Tuning a nanobody against a MarR family regulator

A proline, flanked by two histidines, stands out in the largely helical site examined here. The target is a DNA-binding transcriptional regulator of the MarR family, and the binder is a 116-residue nanobody. All structures and outcomes below are computed predictions, and none has been checked by experiment.

Target sequence: MAAKTAGAGLEERWRDILSVHARTMCEIDRSLHPHGLGASDFEVLDILASEAPREGDHCRVQNLVGRVHLSQSALSRLIGRLEKEGLVERSVCMEDRRGVWVALTRKGRDLHTEVLPLQRAALDRMLGTARETSRETP

Starting nanobody: QLQLVESGGGLVQAGGSMRLSCAASGTISNYLMGWHRQAPGKQRELVAKIGRKVSFYDDSVKGRFTISRDNTKNTVYLQMNSLKVEDTAVYYCAAWDYSDPDKIYWGQGTQVTVSS

Computed backbone of the complex, before any changes:
Amino acid sequence: MAAKTAGAGLEERWRDILSVHARTMCEIDRSLHPHGLGASDFEVLDILASEAPREGDHCRVQNLVGRVHLSQSALSRLIGRLEKEGLVERSVCMEDRRGVWVALTRKGRDLHTEVLPLQRAALDRMLGTARETSRETP
Amino acid sequence: QLQLVESGGGLVQAGGSMRLSCAASGTISNYLMGWHRQAPGKQRELVAKIGRKVSFYDDSVKGRFTISRDNTKNTVYLQMNSLKVEDTAVYYCAAWDYSDPDKIYWGQGTQVTVSS
Repeated sequence: MAAKTAGAGLEERWRDILSVHARTMCEIDRSLHPHGLGASDFEVLDILASEAPREGDHCRVQNLVGRVHLSQSALSRLIGRLEKEGLVERSVCMEDRRGVWVALTRKGRDLHTEVLPLQRAALDRMLGTARETSRETP
Repeated sequence: QLQLVESGGGLVQAGGSMRLSCAASGTISNYLMGWHRQAPGKQRELVAKIGRKVSFYDDSVKGRFTISRDNTKNTVYLQMNSLKVEDTAVYYCAAWDYSDPDKIYWGQGTQVTVSS
């Protein structure tokens, strides 16, 4: 529980942002762990569901890097884990030289649908207006 | 408070098949359901789990076991085919509450023994 709800300086605001982010990620991880997903795993699934909404649609990994705020290497490892579990697949086009493409599988789309309400509930608990998440009580 | 009761265990020859059932005392539609097993002297390990549509299997049982659920009967099944002696264990039904992932309900277990 953070002791401050508002800071006087920029460094205090920065530490508050880090605190809210860390606690929110932890709550999402807790909510999703029975499904074998972490918060960053879900973020990738969620972005793919939004940007490639139909079966067969693809999203460039480069676009994901800017959205998920992971290093390229961390994102690559994450995609590899999701692919091993059958939740995503990389581009099947051998002639595409514009980078790596990723799509949700049917299984990935179904899992995203299943866990979406859990992740949104976690966000609401941590960031929702009714809970004033900038305060120290979760 | 969800109660889980397993049934269908017993003795079966290697290569054979067996179907386990897990009857829940209430509605299971809001639970992630699963089967774990514990062999003598070993830790309890995940066998399979199933959400609303998506199932996951431990590598040791993929292609041989199938988990399914019938929410209208509040029952979860584990169809076990091509059984091996290594599958011998007590099998436990488990339920994770979607609203409280720290809350896990366990059944009492049912013994499965695979003879060579």

Numbering is sequential along each chain, with no antibody scheme, and mutations are always in the nanobody. At the start, its Leu32 in CDR1 and Trp96 in CDR3 rest against that proline, the target's Pro34. CDR2 lies along the target helix bearing Lys107, Asp110, Leu111 and Glu114, while two CDR3 aspartates pair with the target's Arg30.

Round 1. Would the L32V+Y98N variant be expected to bind better or worse than the starting design?

Result: Better, by prediction, and both mutations are carried forward. The smaller Val32 keeps leucine's contacts with the target's Pro34 and His35. In CDR3, Tyr98 lay against the target's His35 and Leu118 and hydrogen-bonded to Glu114; Asn98 bonds to His35 instead and still touches Leu118. Elsewhere, the nanobody's Lys49 and Ser55 gain hydrogen bonds to the target's His33 and Lys107, respectively. Smaller side chains may let the loops settle, though neither mutation can be credited alone.

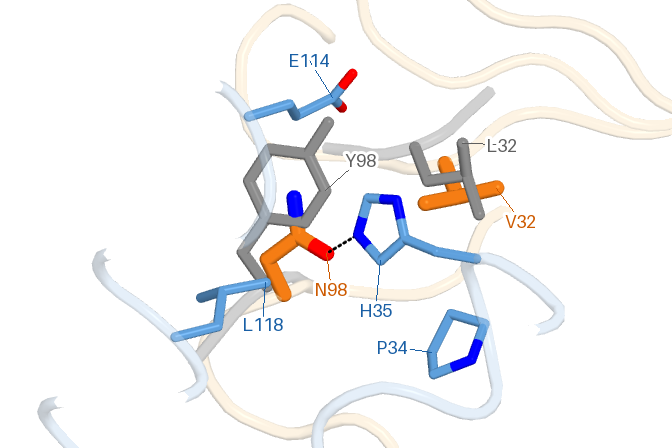
L32V+Y98N beside the target's Pro34, His35, Glu114 and Leu118, with old side chains gray, new ones orange and target residues blue. Only one of the repeated predictions is pictured each time, with dashes for its possible hydrogen bonds; the text counts only contacts that most of the models share.

Round 2. What does V54A+P101G do to predicted binding?

Result: It weakens predicted binding greatly, and the variant has no reliable placement. Val54 in CDR2 normally nestles among the target's Lys107, Asp110 and Leu111, while Pro101 in CDR3 meets the target's Arg30 and Pro34. Both replacements remove nonpolar surface, and glycine may also make the loop too flexible.

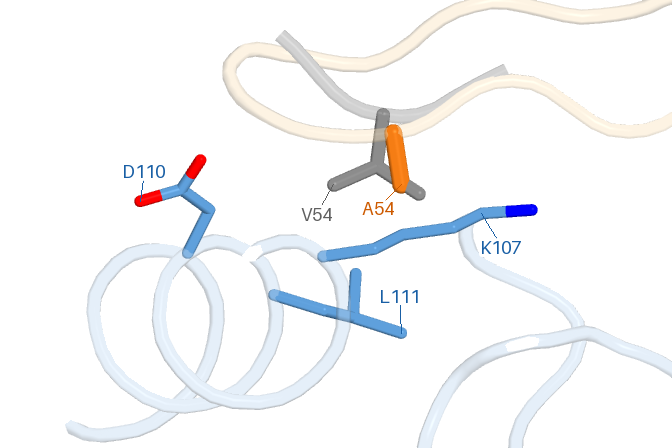
V54A overlaid on the earlier pose, with the target's Lys107, Asp110 and Leu111.

Round 3. Is the N98Q+D102N variant predicted to bind more tightly than the best design so far?

Result: No, less tightly in the model. Gln98 preserves the contacts with the target's His35 and Leu118. However, Asp102 in CDR3 formed a salt bridge with the target's Arg30, which neutral Asn102 only grazes. The lost charge pair is the likelier cause, despite a new one between the nanobody's Lys53 and the target's Asp110.

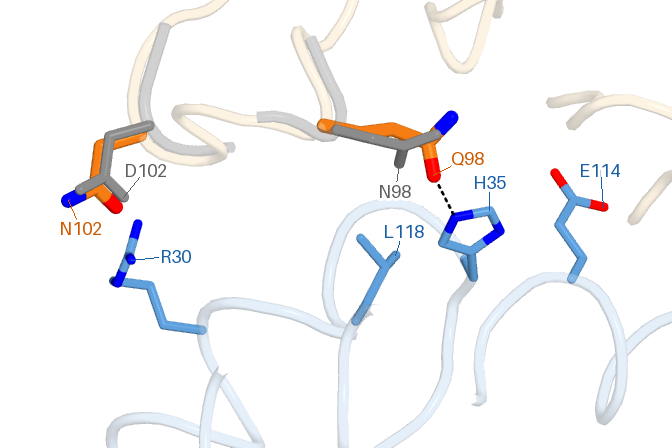
N98Q+D102N with the target's Arg30, His35, Glu114 and Leu118.

Round 4. If the G51N+N98F variant were made, would it be expected to lose grip on the target?

Result: Yes, its predicted grip loosens sharply, leaving no dependable complex to inspect. Gly51 in CDR2 only brushes the target's Glu114, and a side chain there might strain the loop. Phe98 cannot supply asparagine's hydrogen bond to the target's His35. Since tyrosine fits here in the starting design, lost polarity seems a better explanation than bulk.

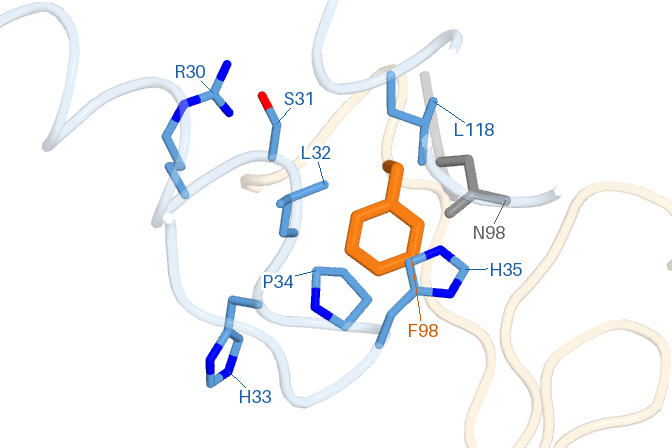
N98F overlaid on the earlier pose, near the target's Pro34, His35 and Leu118.

Round 5. Would V54A+S55T be expected to bind better or worse than the best design so far?

Result: Far worse, by prediction, with the binding position uncertain. Ala54 offers less surface than valine to the target's Lys107, Asp110 and Leu111. Its CDR2 neighbor Ser55 bonds to the target's Lys107 through its backbone, which threonine could also do, so suspicion leans toward the alanine.

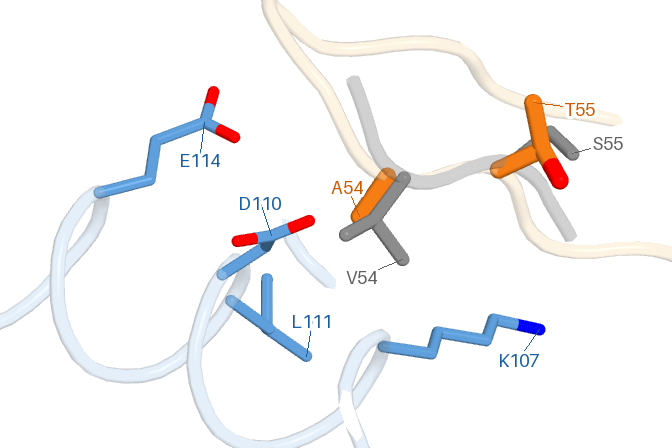
V54A+S55T with the target's Lys107, Asp110, Leu111 and Glu114.

Round 6. What does R52K+P101R do to modelled binding?

Result: It weakens modelled binding severely, and no convincing arrangement emerges. Arg52 in CDR2 uses its backbone to bond to the target's Glu114, and lysine retains both that backbone and the charge. Replacing Pro101 with arginine is more drastic, plausibly bringing a repelling positive charge beside the target's Arg30.

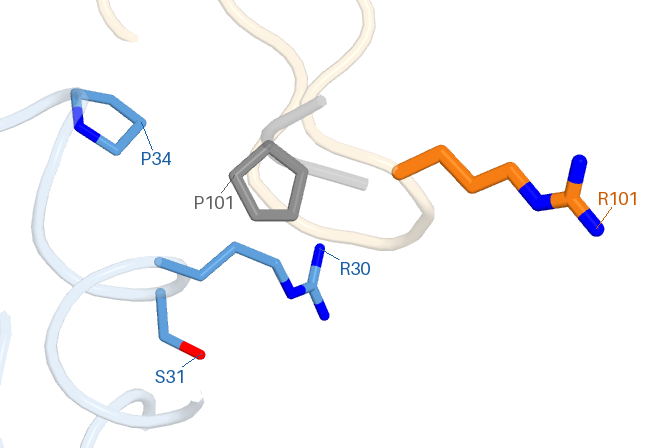
P101R overlaid on the earlier pose, with the target's Arg30, Ser31 and Pro34.

Round 7. Is the S55T+W96V variant predicted to bind more tightly than the best design so far?

Result: Yes, more tightly in the model, and both mutations join L32V+Y98N. Thr55 keeps the backbone hydrogen bond to the target's Lys107, and Val96 still touches the target's Pro34, suggesting that this contact needs no large aromatic ring. The nanobody's Lys53 gains a salt bridge to the target's Asp110, while its Lys62 loses one to the target's Glu85. Either mutation could drive the gain, but seeing threonine tolerated strengthens the case against V54A in round 5.

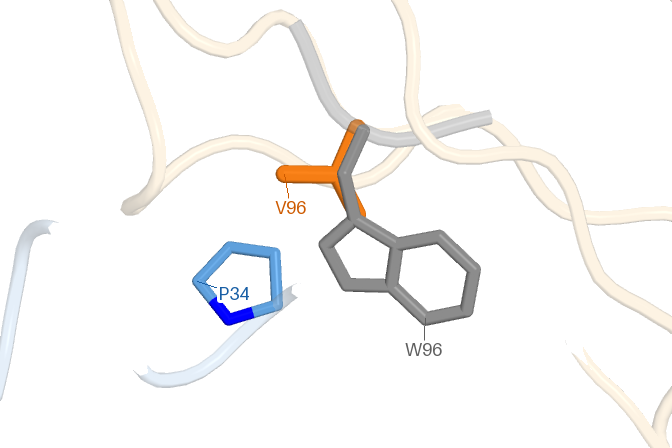
W96V beside the target's Pro34.

Round 8. If V96M+P101W were made, would it be expected to lose grip?

Result: Yes, its computed grip loosens greatly, and the model cannot place it with confidence. The nanobody's Val96 and Pro101 both lean on the target's Pro34. A longer methionine and a bulky tryptophan may crowd that shared spot, although position 96 has already accommodated tryptophan, making the loss of proline more suspect.

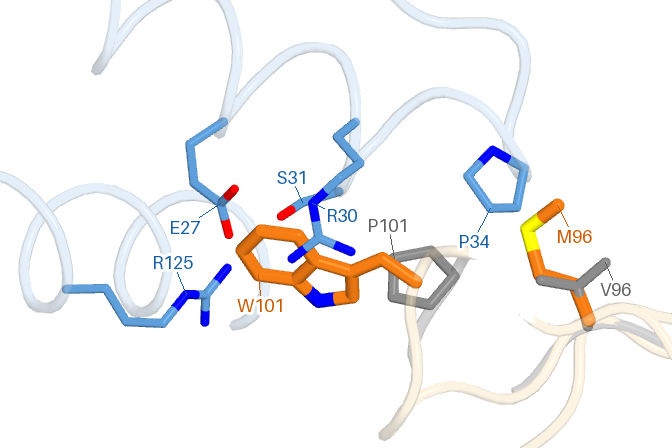
V96M+P101W overlaid on the earlier pose, near the target's Arg30, Ser31 and Pro34.

Round 9. Would V54F+P101W be expected to bind better or worse than the best design so far?

Result: Much worse, by prediction, with no trustworthy bound structure. Large aromatic rings replace compact side chains at two separate patches, Val54 against the target's Leu111 and Pro101 against the target's Pro34. Both positions stay nonpolar, so shape probably matters as well as hydrophobicity.

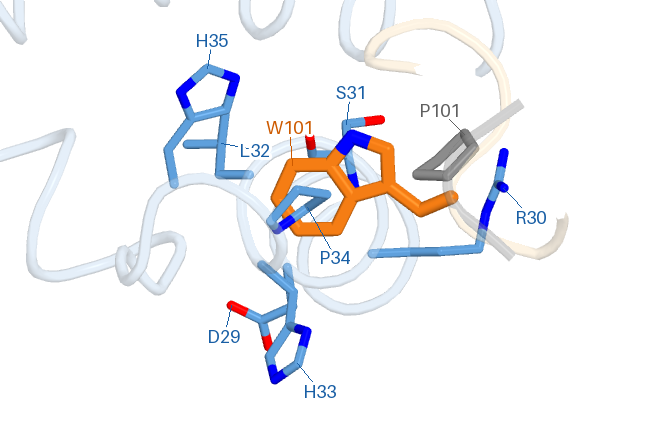
P101W overlaid on the earlier pose, along the target's Asp29 to His35.

Round 10. What does V32I+N98T do to predicted binding?

Result: It weakens predicted binding drastically, leaving the new contacts unknown. Isoleucine adds one carbon where Val32 meets the target's Pro34 and His35. Threonine is polar, but may be too short to reproduce the bond from Asn98 to the target's His35. The old contacts do not fully explain so large a loss from such modest changes.

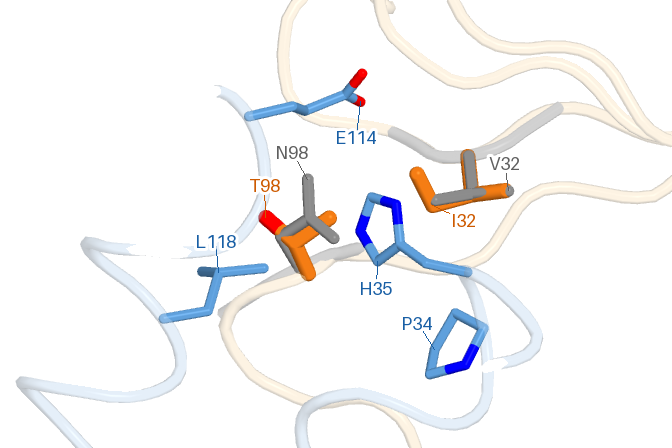
V32I+N98T overlaid on the earlier pose, with the target's Pro34, His35, Glu114 and Leu118.

Round 11. Is K53Y+V54A predicted to bind more tightly than the best design so far?

Result: No, far less tightly in the model, which finds no settled fit. In CDR2, tyrosine removes the charge that pairs Lys53 with the target's Asp110, while alanine trims the neighboring valine. Together they probably undermine two adjacent holds on the same helix.

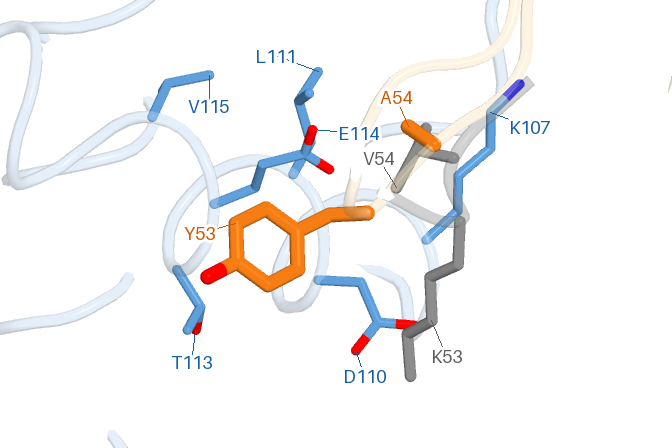
K53Y+V54A overlaid on the earlier pose, near the target's Lys107, Asp110, Leu111 and Glu114.

Round 12. If G51A+D102L were made, would it be expected to lose grip?

Result: Yes, its predicted grip loosens badly, and its placement becomes doubtful. Leucine resembles Asp102 in outline but cannot form a salt bridge with the target's Arg30, echoing round 3. Alanine adds a methyl group at the nanobody's position 51, where glycine's backbone freedom may be useful.

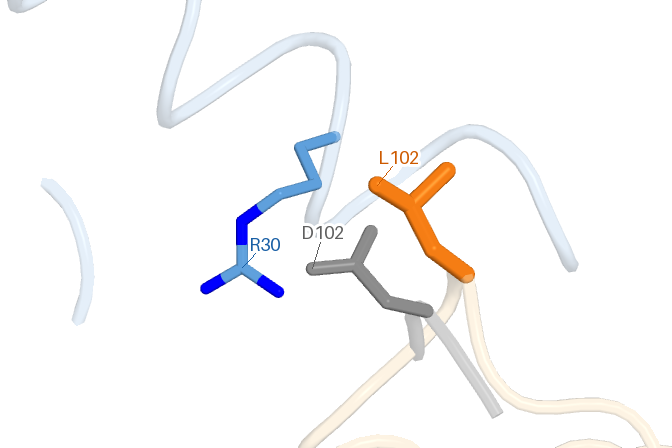
D102L overlaid on the earlier pose, beside the target's Arg30.

Round 13. Would R52T+K53Y be expected to bind better or worse than the best design so far?

Result: Far worse, by prediction, and no credible complex forms. The nanobody's Arg52 lies against the target's Glu114 as well as bonding to it through the backbone, and its Lys53 pairs with the target's Asp110. Removing two positive charges probably leaves CDR2 poorly matched to this acidic helix face.

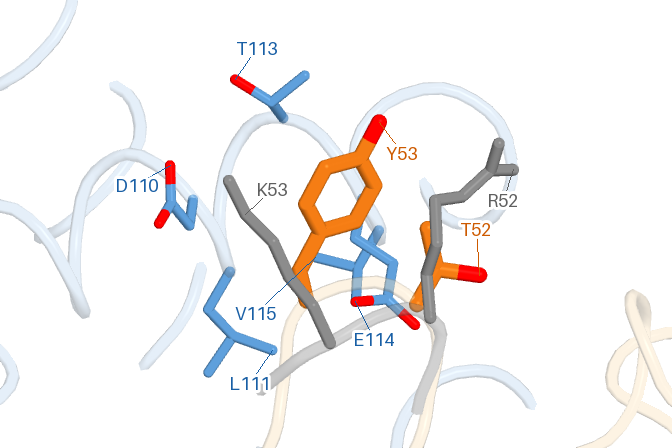
R52T+K53Y overlaid on the earlier pose, near the target's Asp110, Leu111 and Glu114.

Round 14. What does R52H+T55D do to computed binding?

Result: It weakens computed binding greatly, and the orientation is unresolved. Histidine is shorter than Arg52 and mostly neutral, while aspartate adds negative charge where Thr55 bonds to the target's Lys107. Backbone bonds could in principle survive both mutations, so a more negative loop near the target's Asp110 and Glu114 may be the trouble.

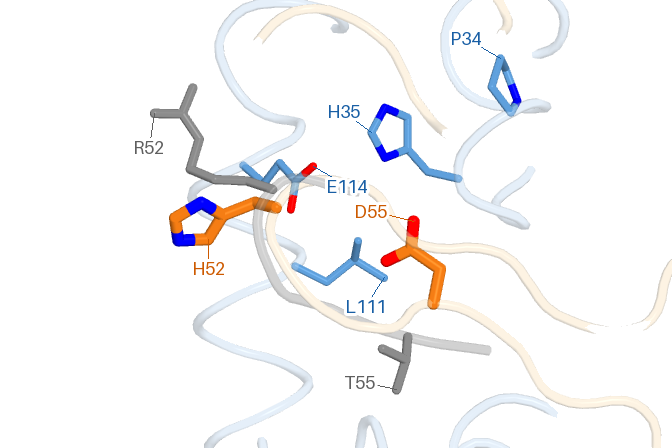
R52H+T55D overlaid on the earlier pose, with the target's Pro34, His35, Leu111 and Glu114.

Round 15. Is G51H+T55Y predicted to bind more tightly than the best design so far?

Result: No, much less tightly in the model, without a clear binding geometry. Rings replace two small CDR2 residues, Gly51 near the target's Glu114 and Thr55 by the target's Lys107. Their bulk may keep the loop's backbone from approaching closely enough to hydrogen-bond.

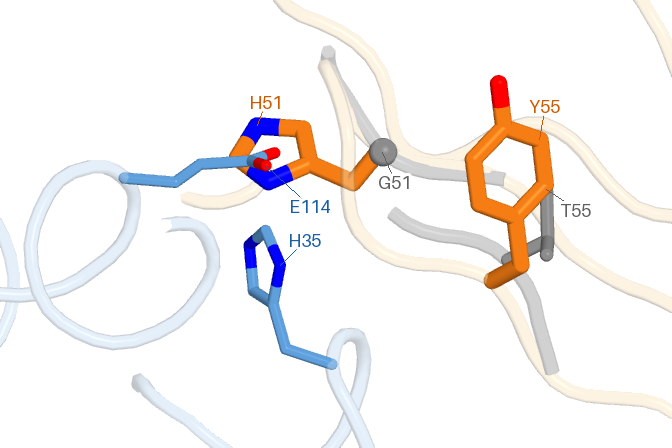
G51H+T55Y overlaid on the earlier pose, with the target's His35 and Glu114.

Round 16. If V32L+N98E were made, would it be expected to lose grip?

Result: Yes, its modelled grip loosens sharply, and its contacts cannot be trusted. Leu32 merely restores the starting residue beside the target's Pro34, so glutamate is the stronger suspect. It replaces the neutral amide that bonds to the target's His35 with a charge that the target's Glu114 may repel.

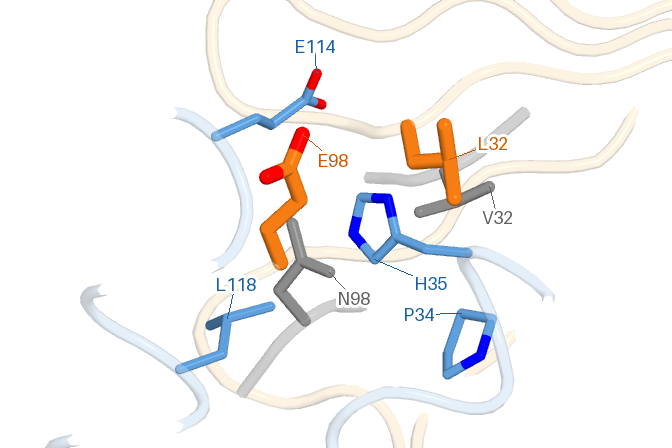
V32L+N98E with the target's Pro34, His35, Glu114 and Leu118.

Round 17. Would K53Y+N98V be expected to bind better or worse than the best design so far?

Result: Much worse, by prediction, with no well-defined position on the target. Tyr53 cannot make lysine's salt bridge to the target's Asp110, and the Val98 side chain cannot hydrogen-bond to the target's His35. Losing a polar anchor in each of two loops is a plausible cause, though their shares cannot be separated.

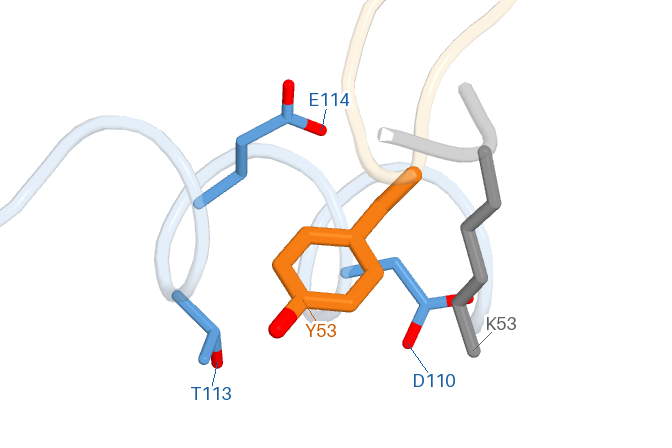
K53Y overlaid on the earlier pose, with the target's Asp110, Thr113 and Glu114.

Round 18. What does F56Y+N98E do to predicted binding?

Result: It weakens predicted binding severely, and the model offers no firm placement. Phe56 in CDR2 rests against the target's Glu85 and Leu111, where an added hydroxyl might be awkward. But Glu98 again puts an acid near the target's His35 and Glu114, and could account for the loss by itself.

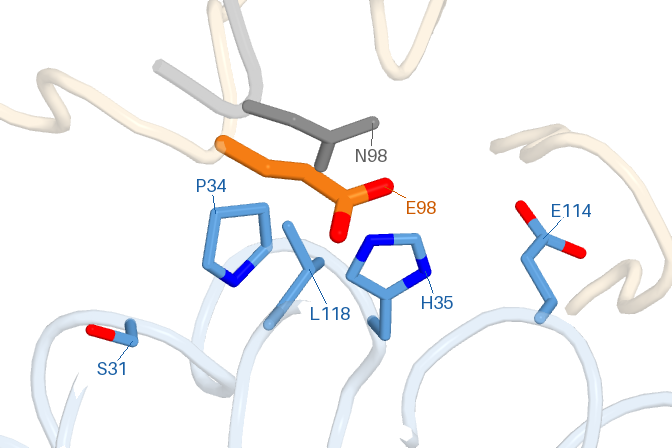
N98E overlaid on the earlier pose, near the target's His35, Glu114 and Leu118.

The best design overall comes from round 7 and carries L32V+S55T+W96V+Y98N. It is predicted to bind far better than the start, although confidence in its modelled interface is only moderate.

Final nanobody: QLQLVESGGGLVQAGGSMRLSCAASGTISNYVMGWHRQAPGKQRELVAKIGRKVTFYDDSVKGRFTISRDNTKNTVYLQMNSLKVEDTAVYYCAAVDNSDPDKIYWGQGTQVTVSS

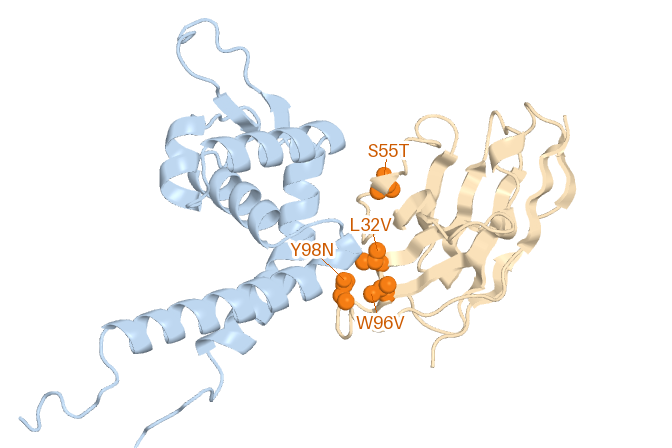
The whole final complex, with the target pale blue, the nanobody pale orange and side chains that differ from the start as orange spheres.

Around the target's Pro34, the predictions favor compact nonpolar side chains, supplied by the nanobody's Val32, Val96 and Pro101. Beside them they favor a small neutral amide, Asn98, that bonds to the target's His35 and touches Leu118. Along the target helix from Lys107 to Glu114, the nanobody's Val54 and Phe56 cover the target's Leu111, while its Arg52 and Thr55 provide backbone hydrogen bonds. Its Lys49 also bonds to the backbone of the target's Pro34.

The predictions also favor complementary charges: the nanobody's Asp102, Lys53 and framework Asp59 pair with the target's Arg30, Asp110 and Lys84, respectively. In the nanobody, they disfavor removing charge at 53 or 102, resizing Val54, replacing Gly51, Arg52 or Pro101, and putting an acidic, purely nonpolar or short branched side chain at 98. Because every mutation comes paired with another, these preferences for single positions remain inferences.